# A minibinder against an Actinomycetes Appr-1-p processing domain

A tryptophan on a β-strand marked one end of the site on this Appr-1-p processing domain protein from Actinomycetes. The rest of the surface mixed further strand and helix residues with loops carrying prolines, small side chains and charges. The binder was a helical minibinder of 65 residues. All structures and binding effects described here were inferred by computation, and none was observed.

Target sequence: MEIVLSTEDITTVPADAIVNAAHHALRGGGGVDGAIHRAGGPAILAELVQRYPDGLPTGEAGWTTAGDLPASYVIHVVGPNHTAGQRDPALLESCYRNALRIADELEAAHLTLPAVSAGIYGWPAQSAADIAVRTLRRTPTAVRTATFCLVEPRLFKAFTTATAAGE

Starting binder sequence: QIMFSPEELRQLRRYYRKKYANASKEEIYARARDLKRNGGSLEDREEFMLLMMIMLDRGYEIPKF

The predicted pose of the binder on its target:
């Protein structure tokens, strides 16, 4: 699997599947979650209500079609809220493992991803980047390309360091 | 058709992957250019997306359309 870093807005980059950093209720929110729902249109929320009426626990993932986004699917992961005390790295690792498992089930070879939990959930940037890169490199998958769409320079820098450190 | 169901989308993606399994680089580029110029349906969008993903799989440069 190739890990690619981009400064582009995730809602504009073509992929087989877009990973969304979702709230546990799966009803949209702020940050990248809000941007994905806004760009993708109402079908994504309608499918989430039908498929996941009770949401999902932290560390878990689900999927929908992608509406008007430049992808076939959205993979919704529920990241740990570091500010609220969910600070176990295993929860963040689980998000990436479950995203890759769902991508394999969907036959999605090219993913775009945000820095899960590193926005309003307050996960420190370097730790979030190290966990993401390490988990993707260690997890067997048919995914060929994972593109991190990192608009914020602090996140881009953290992921640049993380990708350089292991390979 | 207003949108594809999840099952329809999976079948459509599998159909186009099979259709282009043995296609040349030239065939893939020509079809992608045609869809960019002339396509507009929901199916055309999915076919165009898959052609771009096939280009990535085969290490082709994605051209500016």
């Amino acid at each position: 699997m190739e890990i690619v870093l981009s400064t582009e807005d995730i809602t504009t980059v073509p992929a087989d599947a877009i990973v969304n950093a979702a709230h546990h209720a799966l009803r949209g929110g702020g940050g990248v979650d809000g941007a994905i729902h806004r760009a993708g249109g109402p079908a994504i929320l309608a499918e989430l209500v039908q498929r996941y009426p009770d949401g999902l626990p932290t560390g878990e993932a689900g999927w929908t079609t992608a509406g008007d986004l430049p992808a076939s699917y959205v993979i919704h992961v529920v990241g740990p809220n570091h500010t609220a005390g969910q600070r176990d790295p295993a929860l963040l690792e689980s998000c990436y493992r479950n995203a890759l498992r769902i991508a394999d089930e969907l036959e999605a070879a090219h993913l775009t991803l945000p820095a899960v939990s590193a926005g309003i959930y307050g996960w420190p940037a370097q730790s979030a980047a190290d966990i993401a890169v390490r988990t993707l490199r260690r997890t067997p998958t048919a995914v060929r390309t994972a593109t991190f769409c990192l608009v914020e320079p602090r996140l881009f820098k953290a992921f640049t360091t993380a990708t350089a450190a292991g390979e | 058709q207003i949108m594809f169901s999840p099952e329809e989308l999976r079948q459509l993606r599998r159909y186009y992957r099979k259709k282009y399994a043995n296609a040349s680089k030239e065939e893939i580029y020509a079809r992608a250019r045609d869809l960019k110029r002339n396509g507009g349906s929901l199916e055309d969008r999915e076919e165009f997306m898959l052609l771009m993903m096939i280009m990535l799989d085969r290490g082709y440069e994605i051209p500016k359309f």

In the starting model, the binder's N-terminal loop and helix 1 lay across the target's A43, W63, T65, S72 and Y73, with arginines reaching the target's D16 and E107. Helix 3 ran from the target's D68 and P70 past P14 to H110 and R144. Each mutant was compared with the template, meaning the best design up to that point. Substitutions always refer to the binder.

## Helix 3 and the H110 region

L56->I was predicted to be very harmful. The binder's L56, on helix 3, had rested against the target's H110, and the isoleucine mutant could not be placed reliably. Isoleucine branches closer to the backbone, which may have fitted poorly in this background, but the contacts did not establish a cause. The starting design remained the template.

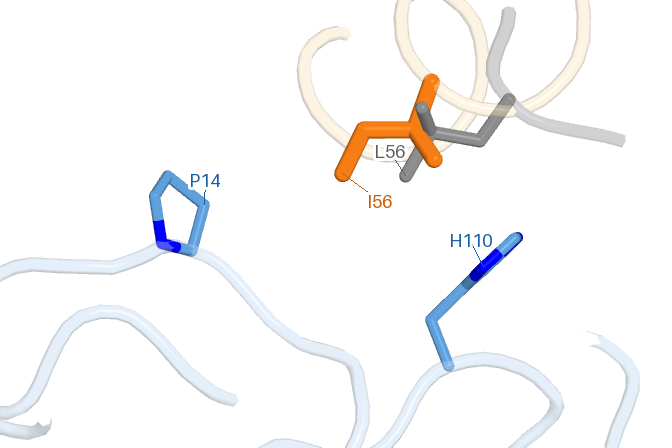
L56->I near the target's P14 and H110, with the old side chain in gray, the new one in orange and target residues in blue. Throughout, dashed lines are the polar contacts of just the one model drawn; a bond that most other predictions lack is treated as absent in the text.

With R14->F + E46->N + D57->H, predicted affinity decreased sharply. In the template, R14 formed a salt bridge with the target's E107, E46 hydrogen-bonded to S72, and D57 engaged both H110 and R144. The mutant had no dependable binding mode and was dropped. Losing charge pairs was a plausible cause, though no single substitution could be blamed.

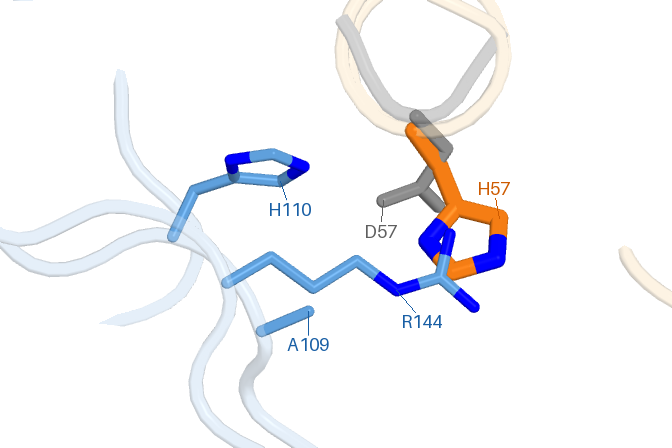
D57->H overlaid on the template's pose, beside the target's A109, H110 and R144.

The modelled interaction got stronger with L9->V + M49->L + L56->M. On helix 1, the smaller V9 kept the target's Y73 but gave up T65 and S72. On helix 3, L49 left the target's P14 and settled against P70, A71 and S72, a patch suited to a compact nonpolar side chain. M56 still touched H110, while the binder's M53 lost a backbone hydrogen bond to it. The credit could not be divided, and all three substitutions entered the template.

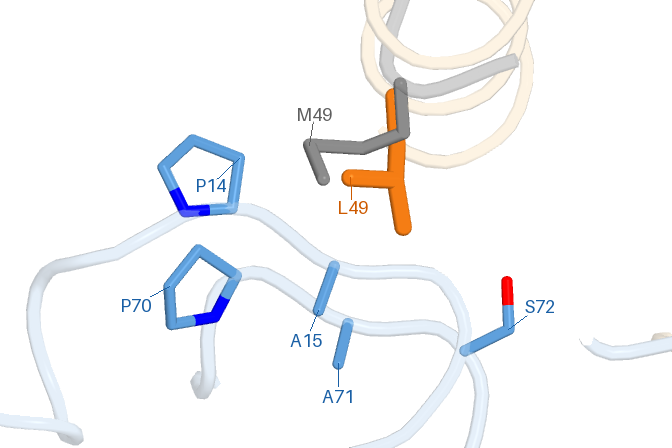
M49->L with the target's P14, A15, P70, A71 and S72.

Computed binding went up again with M56->I, which was carried forward. Like methionine, isoleucine lay against the target's H110. Farther away, the binder's P6 gained contact with L106 and R10 gained a salt bridge with E107, while R13 and R17 lost hydrogen bonds to the E107 backbone. This design differed from the first mutant only in having V9 and L49, so the value of isoleucine apparently depended on how the rest of the binder was seated.

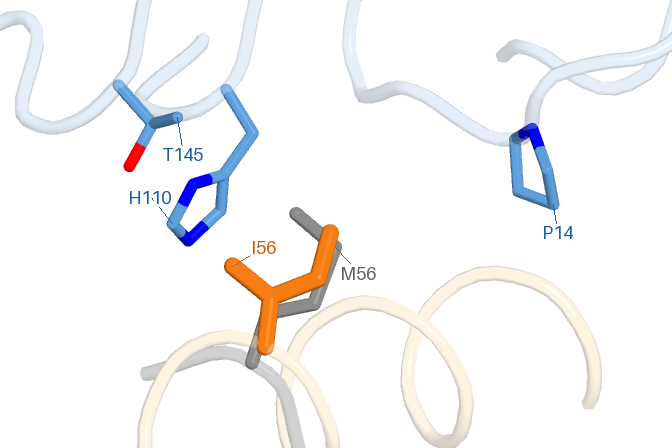
M56->I with the target's P14, H110 and T145.

## Around S72 and Y73

The predicted effect of E46->V was strongly negative. The binder's E46, on helix 3, had hydrogen-bonded to the target's S72, whereas valine made no lasting contact and was probably too short to reach. Helix 1 contacts also changed, with P6 leaving the target's L106 and R13 gaining contact with Y73. The template kept E46.

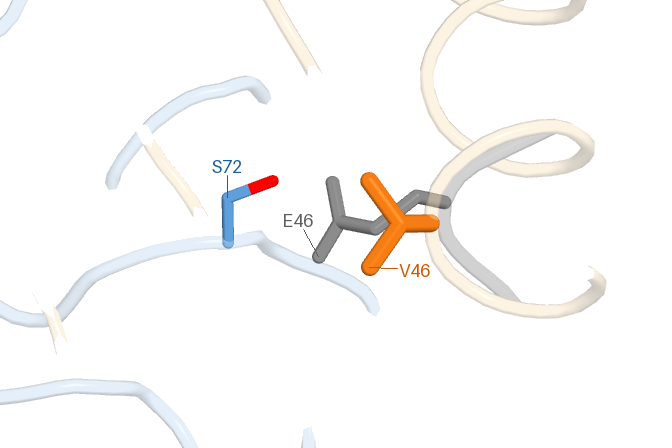
E46->V beside the target's S72.

M3->N + V9->Y + D57->Q made the modelled interaction much weaker. The template's M3 had touched the target's T65, V9 had touched Y73, and D57 had paired with R144. The mutant, which yielded no trustworthy complex, was set aside. A more polar loop residue, crowding by tyrosine and a lost charge could each have contributed.

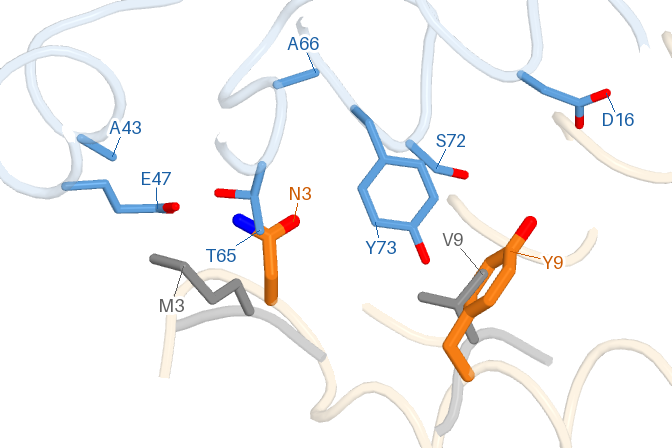
V9->Y + M3->N overlaid on the template's pose, near the target's A43, E47, T65, S72 and Y73.

## The charged contacts at R144 and E107

Predicted affinity fell steeply with D57->E. The aspartate on helix 3 had made a hydrogen bond to the target's H110 and a salt bridge with R144. Glutamate preserved the charge, yet its position on the target was left unresolved. This suggested that the shorter reach of aspartate mattered as well, and D57 stayed.

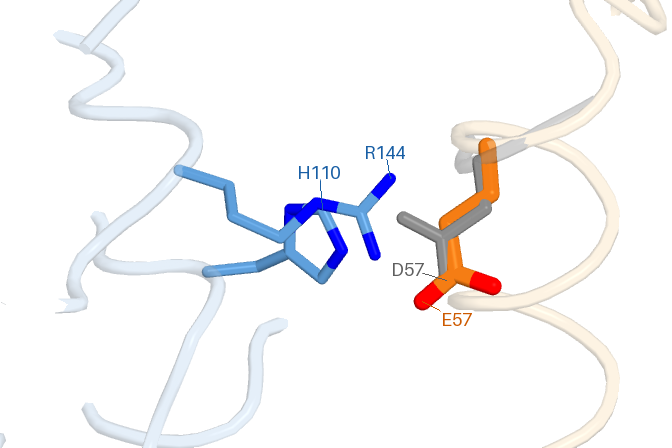
D57->E overlaid on the template's pose, with the target's H110 and R144.

V9->L + R10->K + M52->L was predicted to be highly harmful and was not kept. The template's V9 had met the target's Y73, M52 had covered P14, and R10 had bridged to E107 while hydrogen-bonding to the E105 backbone. Each replacement kept its chemical class, but no convincing complex emerged. Shape may have been at fault, as may lysine's more limited hydrogen bonding.

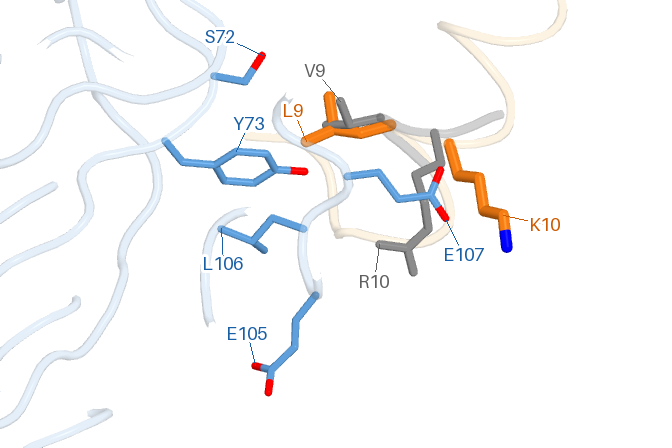
R10->K + V9->L overlaid on the template's pose, with the target's S72, Y73, E105, L106 and E107.

## The N-terminus and the W63–T65 strand

For P6->E, computed binding went down by a wide margin. The binder's P6, at the start of helix 1, had nestled among the target's W63, Y73 and L106. With glutamate, the binder had no well-defined placement. A carboxylate was probably a poor substitute for a nonpolar ring on this hydrophobic patch, and the proline was retained.

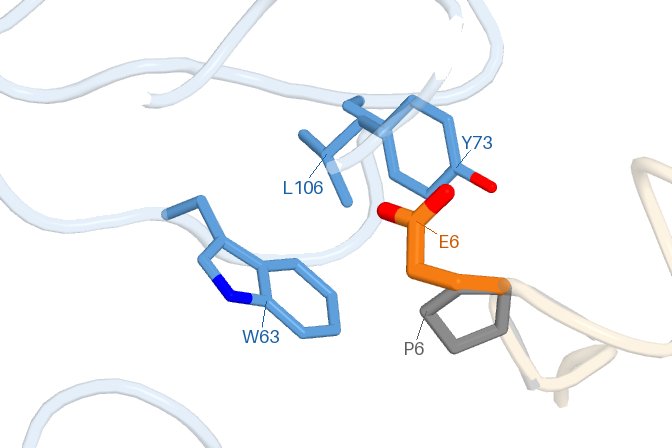
P6->E overlaid on the template's pose, among the target's W63, Y73 and L106.

M3->L + V9->L + L49->S had a large negative predicted effect. The original residues had touched the target's T65, Y73 and the P70–A71 pair, respectively, and the mutant's contacts could not be assigned. Serine offered little nonpolar surface to cover a proline and an alanine, but its share of the loss was not isolated. The template was unchanged.

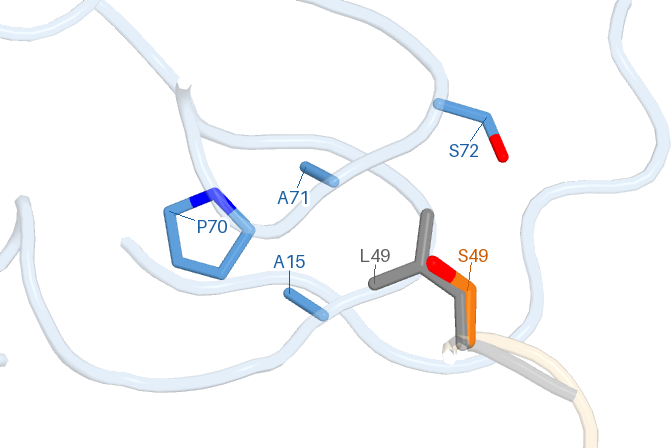
L49->S overlaid on the template's pose, with the target's A15, P70, A71 and S72.

The modelled interaction also got far weaker with M3->L + V9->F + R10->Y, which was discarded. Besides altering the residue on the target's T65, this mutant put a large ring where V9 had met Y73 and removed the charge that R10 had offered E107. No reliable arrangement was found, so crowding and lost charge pairing both remained possibilities.

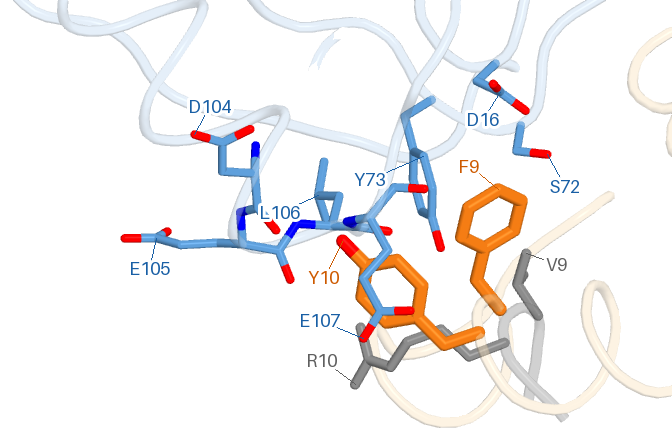
V9->F + R10->Y overlaid on the template's pose, near the target's S72, Y73, L106 and E107.

On its own, M3->T greatly decreased predicted affinity. Threonine in the N-terminal loop still touched the target's T65, just as methionine had, so the contacts did not explain the loss. The longer, more flexible methionine may have covered that surface better, and it stayed in the template.

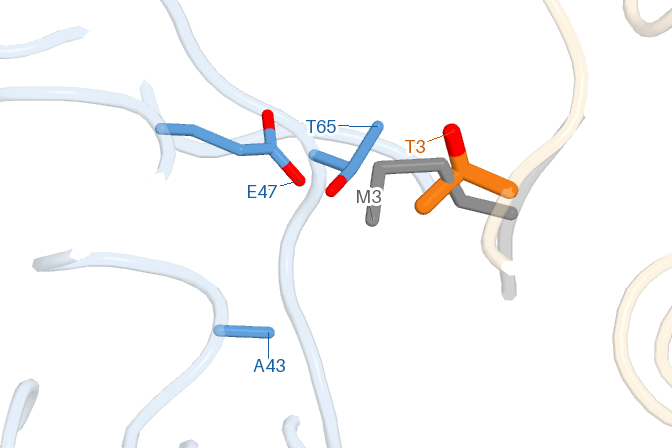
M3->T with the target's A43, E47 and T65.

## The D16 and G67–A71 loops

Computed binding dropped heavily for F4->I + R45->A + M53->E, and none of these was adopted. The binder's F4 had only grazed the target's T65. On helix 3, R45 had hydrogen-bonded to the backbone of the target's G67, L69 and A71, and M53 had lain among P14, A15, D16 and H110. The mutant's placement was uncertain. Alanine could not supply those hydrogen bonds, and glutamate may have been repelled by D16.

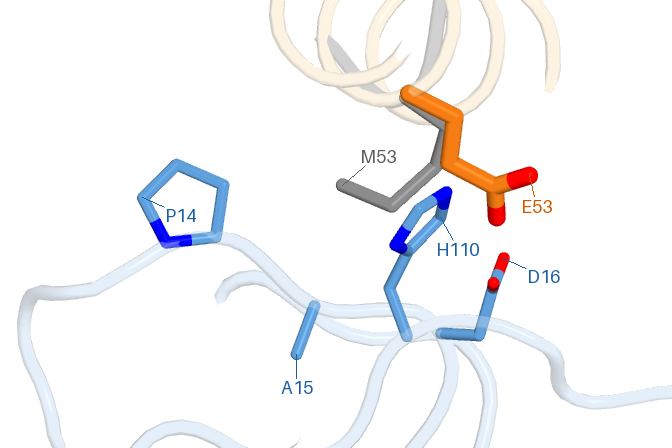
M53->E overlaid on the template's pose, with the target's P14, A15, D16 and H110.

M3->L + R13->K + D57->Y was predicted to do considerable harm and gave no credible complex. In the template, M3 touched the target's T65, R13 linked D16 with S72, and D57 linked H110 with R144. Lysine may have been less able to serve two partners, and tyrosine could not form the salt bridge. Their effects were not separable, and the template stood.

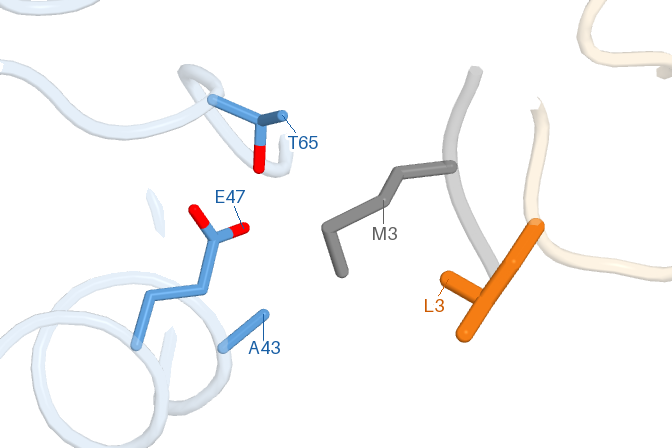
M3->L overlaid on the template's pose, near the target's A43, E47 and T65.

With R45->D, the predicted effect was severely negative. Arginine had donated hydrogen bonds to the backbone of the target's G67–A71 loop, and the aspartate mutant found no clear binding mode. A short acid could not donate to backbone carbonyls and may also have been repelled by the target's D68. R45 was kept.

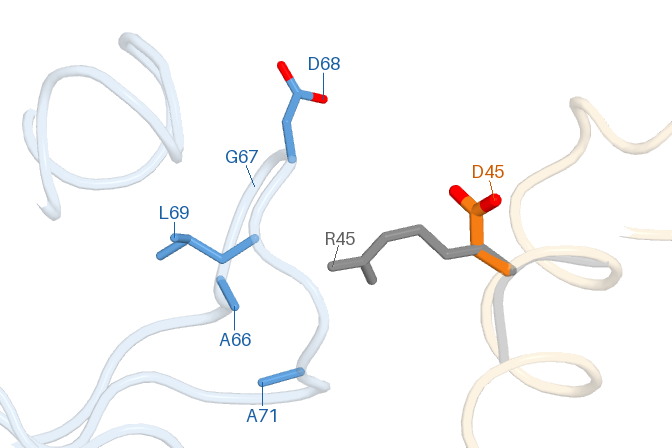
R45->D overlaid on the template's pose, with the target's A66, G67, D68, L69 and A71.

## Both helices at S72 and Y73

E46->F was predicted to be helpful and became part of the template. Phenylalanine replaced the hydrogen bond to the target's S72 with nonpolar contact against the same residue. The binder's M3 moved from T65 to A43 and G67, P6 traded L106 for T65, and R10 lost its bond to the E105 backbone. Given the earlier valine result, nonpolar character alone seemed insufficient, and the ring's reach and breadth probably counted.

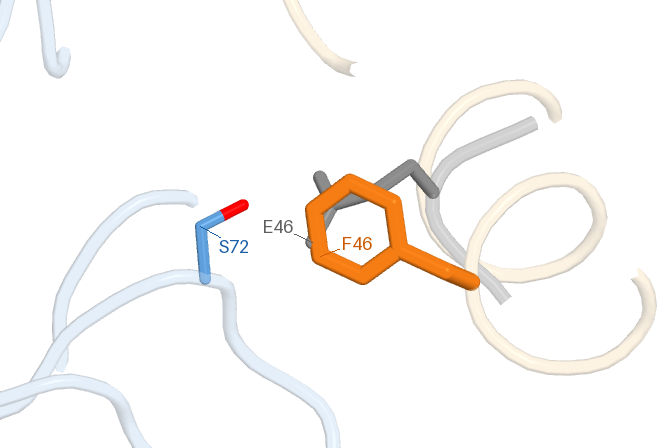
E46->F beside the target's S72.

Predicted affinity decreased substantially with F46->Q. Glutamine restored a hydrogen bond to the target's S72, while the binder's R17 switched its salt bridge from D16 to E107. As with glutamate, hydrogen bonding to this serine appeared to be worth less than covering it with a ring. F46 remained.

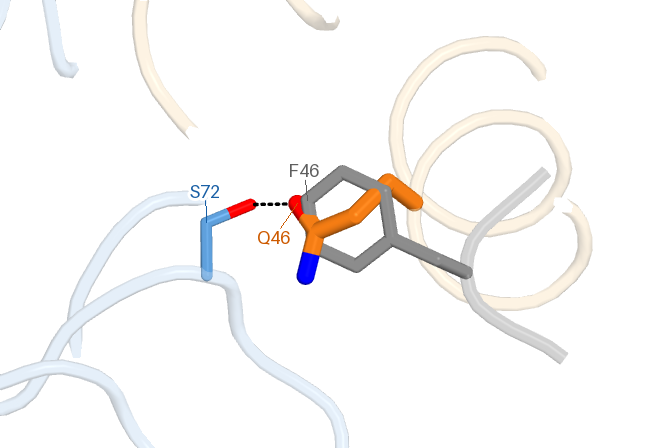
F46->Q beside the target's S72.

V9->L left the modelled interaction much weaker and was not adopted. Valine had fitted against the target's T65 and Y73, whereas the leucine mutant could not be positioned with confidence. Leucine had been accommodated here in the starting design, so the later substitutions may have seated the binder in a way that left less room.

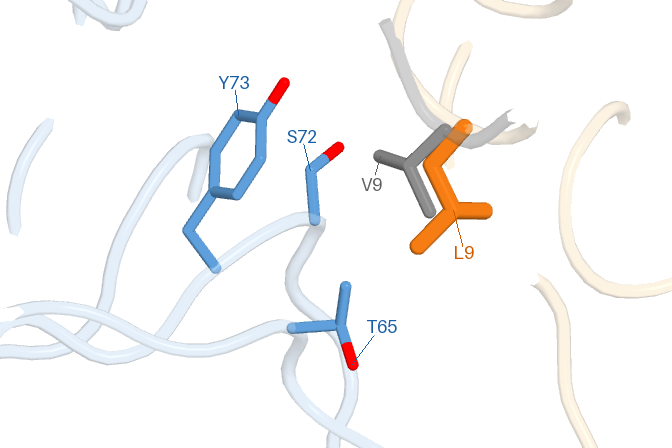
V9->L overlaid on the template's pose, with the target's T65, S72 and Y73.

## The interface as a whole

The best design carried L9->V + E46->F + M49->L + L56->I. Its computed binding was far better than that of the starting design, and its interface was predicted with confidence.

Final binder sequence: QIMFSPEEVRQLRRYYRKKYANASKEEIYARARDLKRNGGSLEDRFEFLLLMMIMIDRGYEIPKF

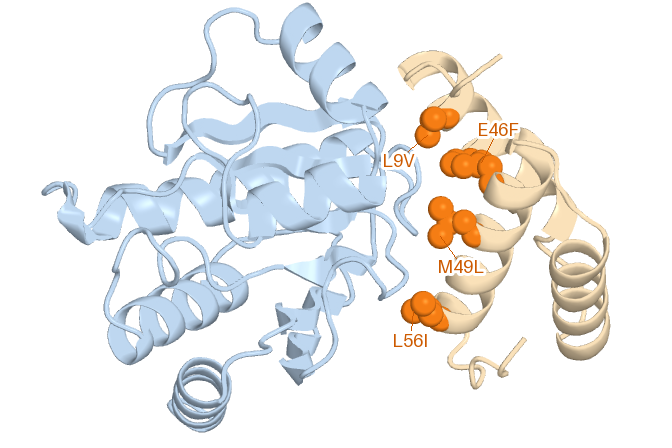
The final complex, with the target in pale blue, the binder in pale orange and side chains that differ from the start as orange spheres.

Near the binder's N-terminus, the predictions favored nonpolar residues of particular sizes: M3 on the target's A43 and G67, P6 on W63 and T65, and a small V9 on T65 and Y73. On helix 3, they favored an aromatic F46 over the target's S72 and an isoleucine at 56 against H110, the latter in the background containing V9 and L49. L49 covered the target's P70 and A71, and M52 and M53 covered the P14 region, although these three were never tested singly.

The polar framework of the preferred design consisted of R13 and R17 paired with the target's D16, and a short acid, D57, joining H110 and R144. Arginine was also favored over aspartate at 45, facing the target's G67–A71 loop.

The predictions argued against acids at binder positions 6 and 45, threonine at 3, valine or glutamine at 46, and lengthening residue 9 or 57 in the improved designs. Even conservative substitutions could carry a large predicted cost, so this target appeared to want the matching length and shape as much as the matching chemistry.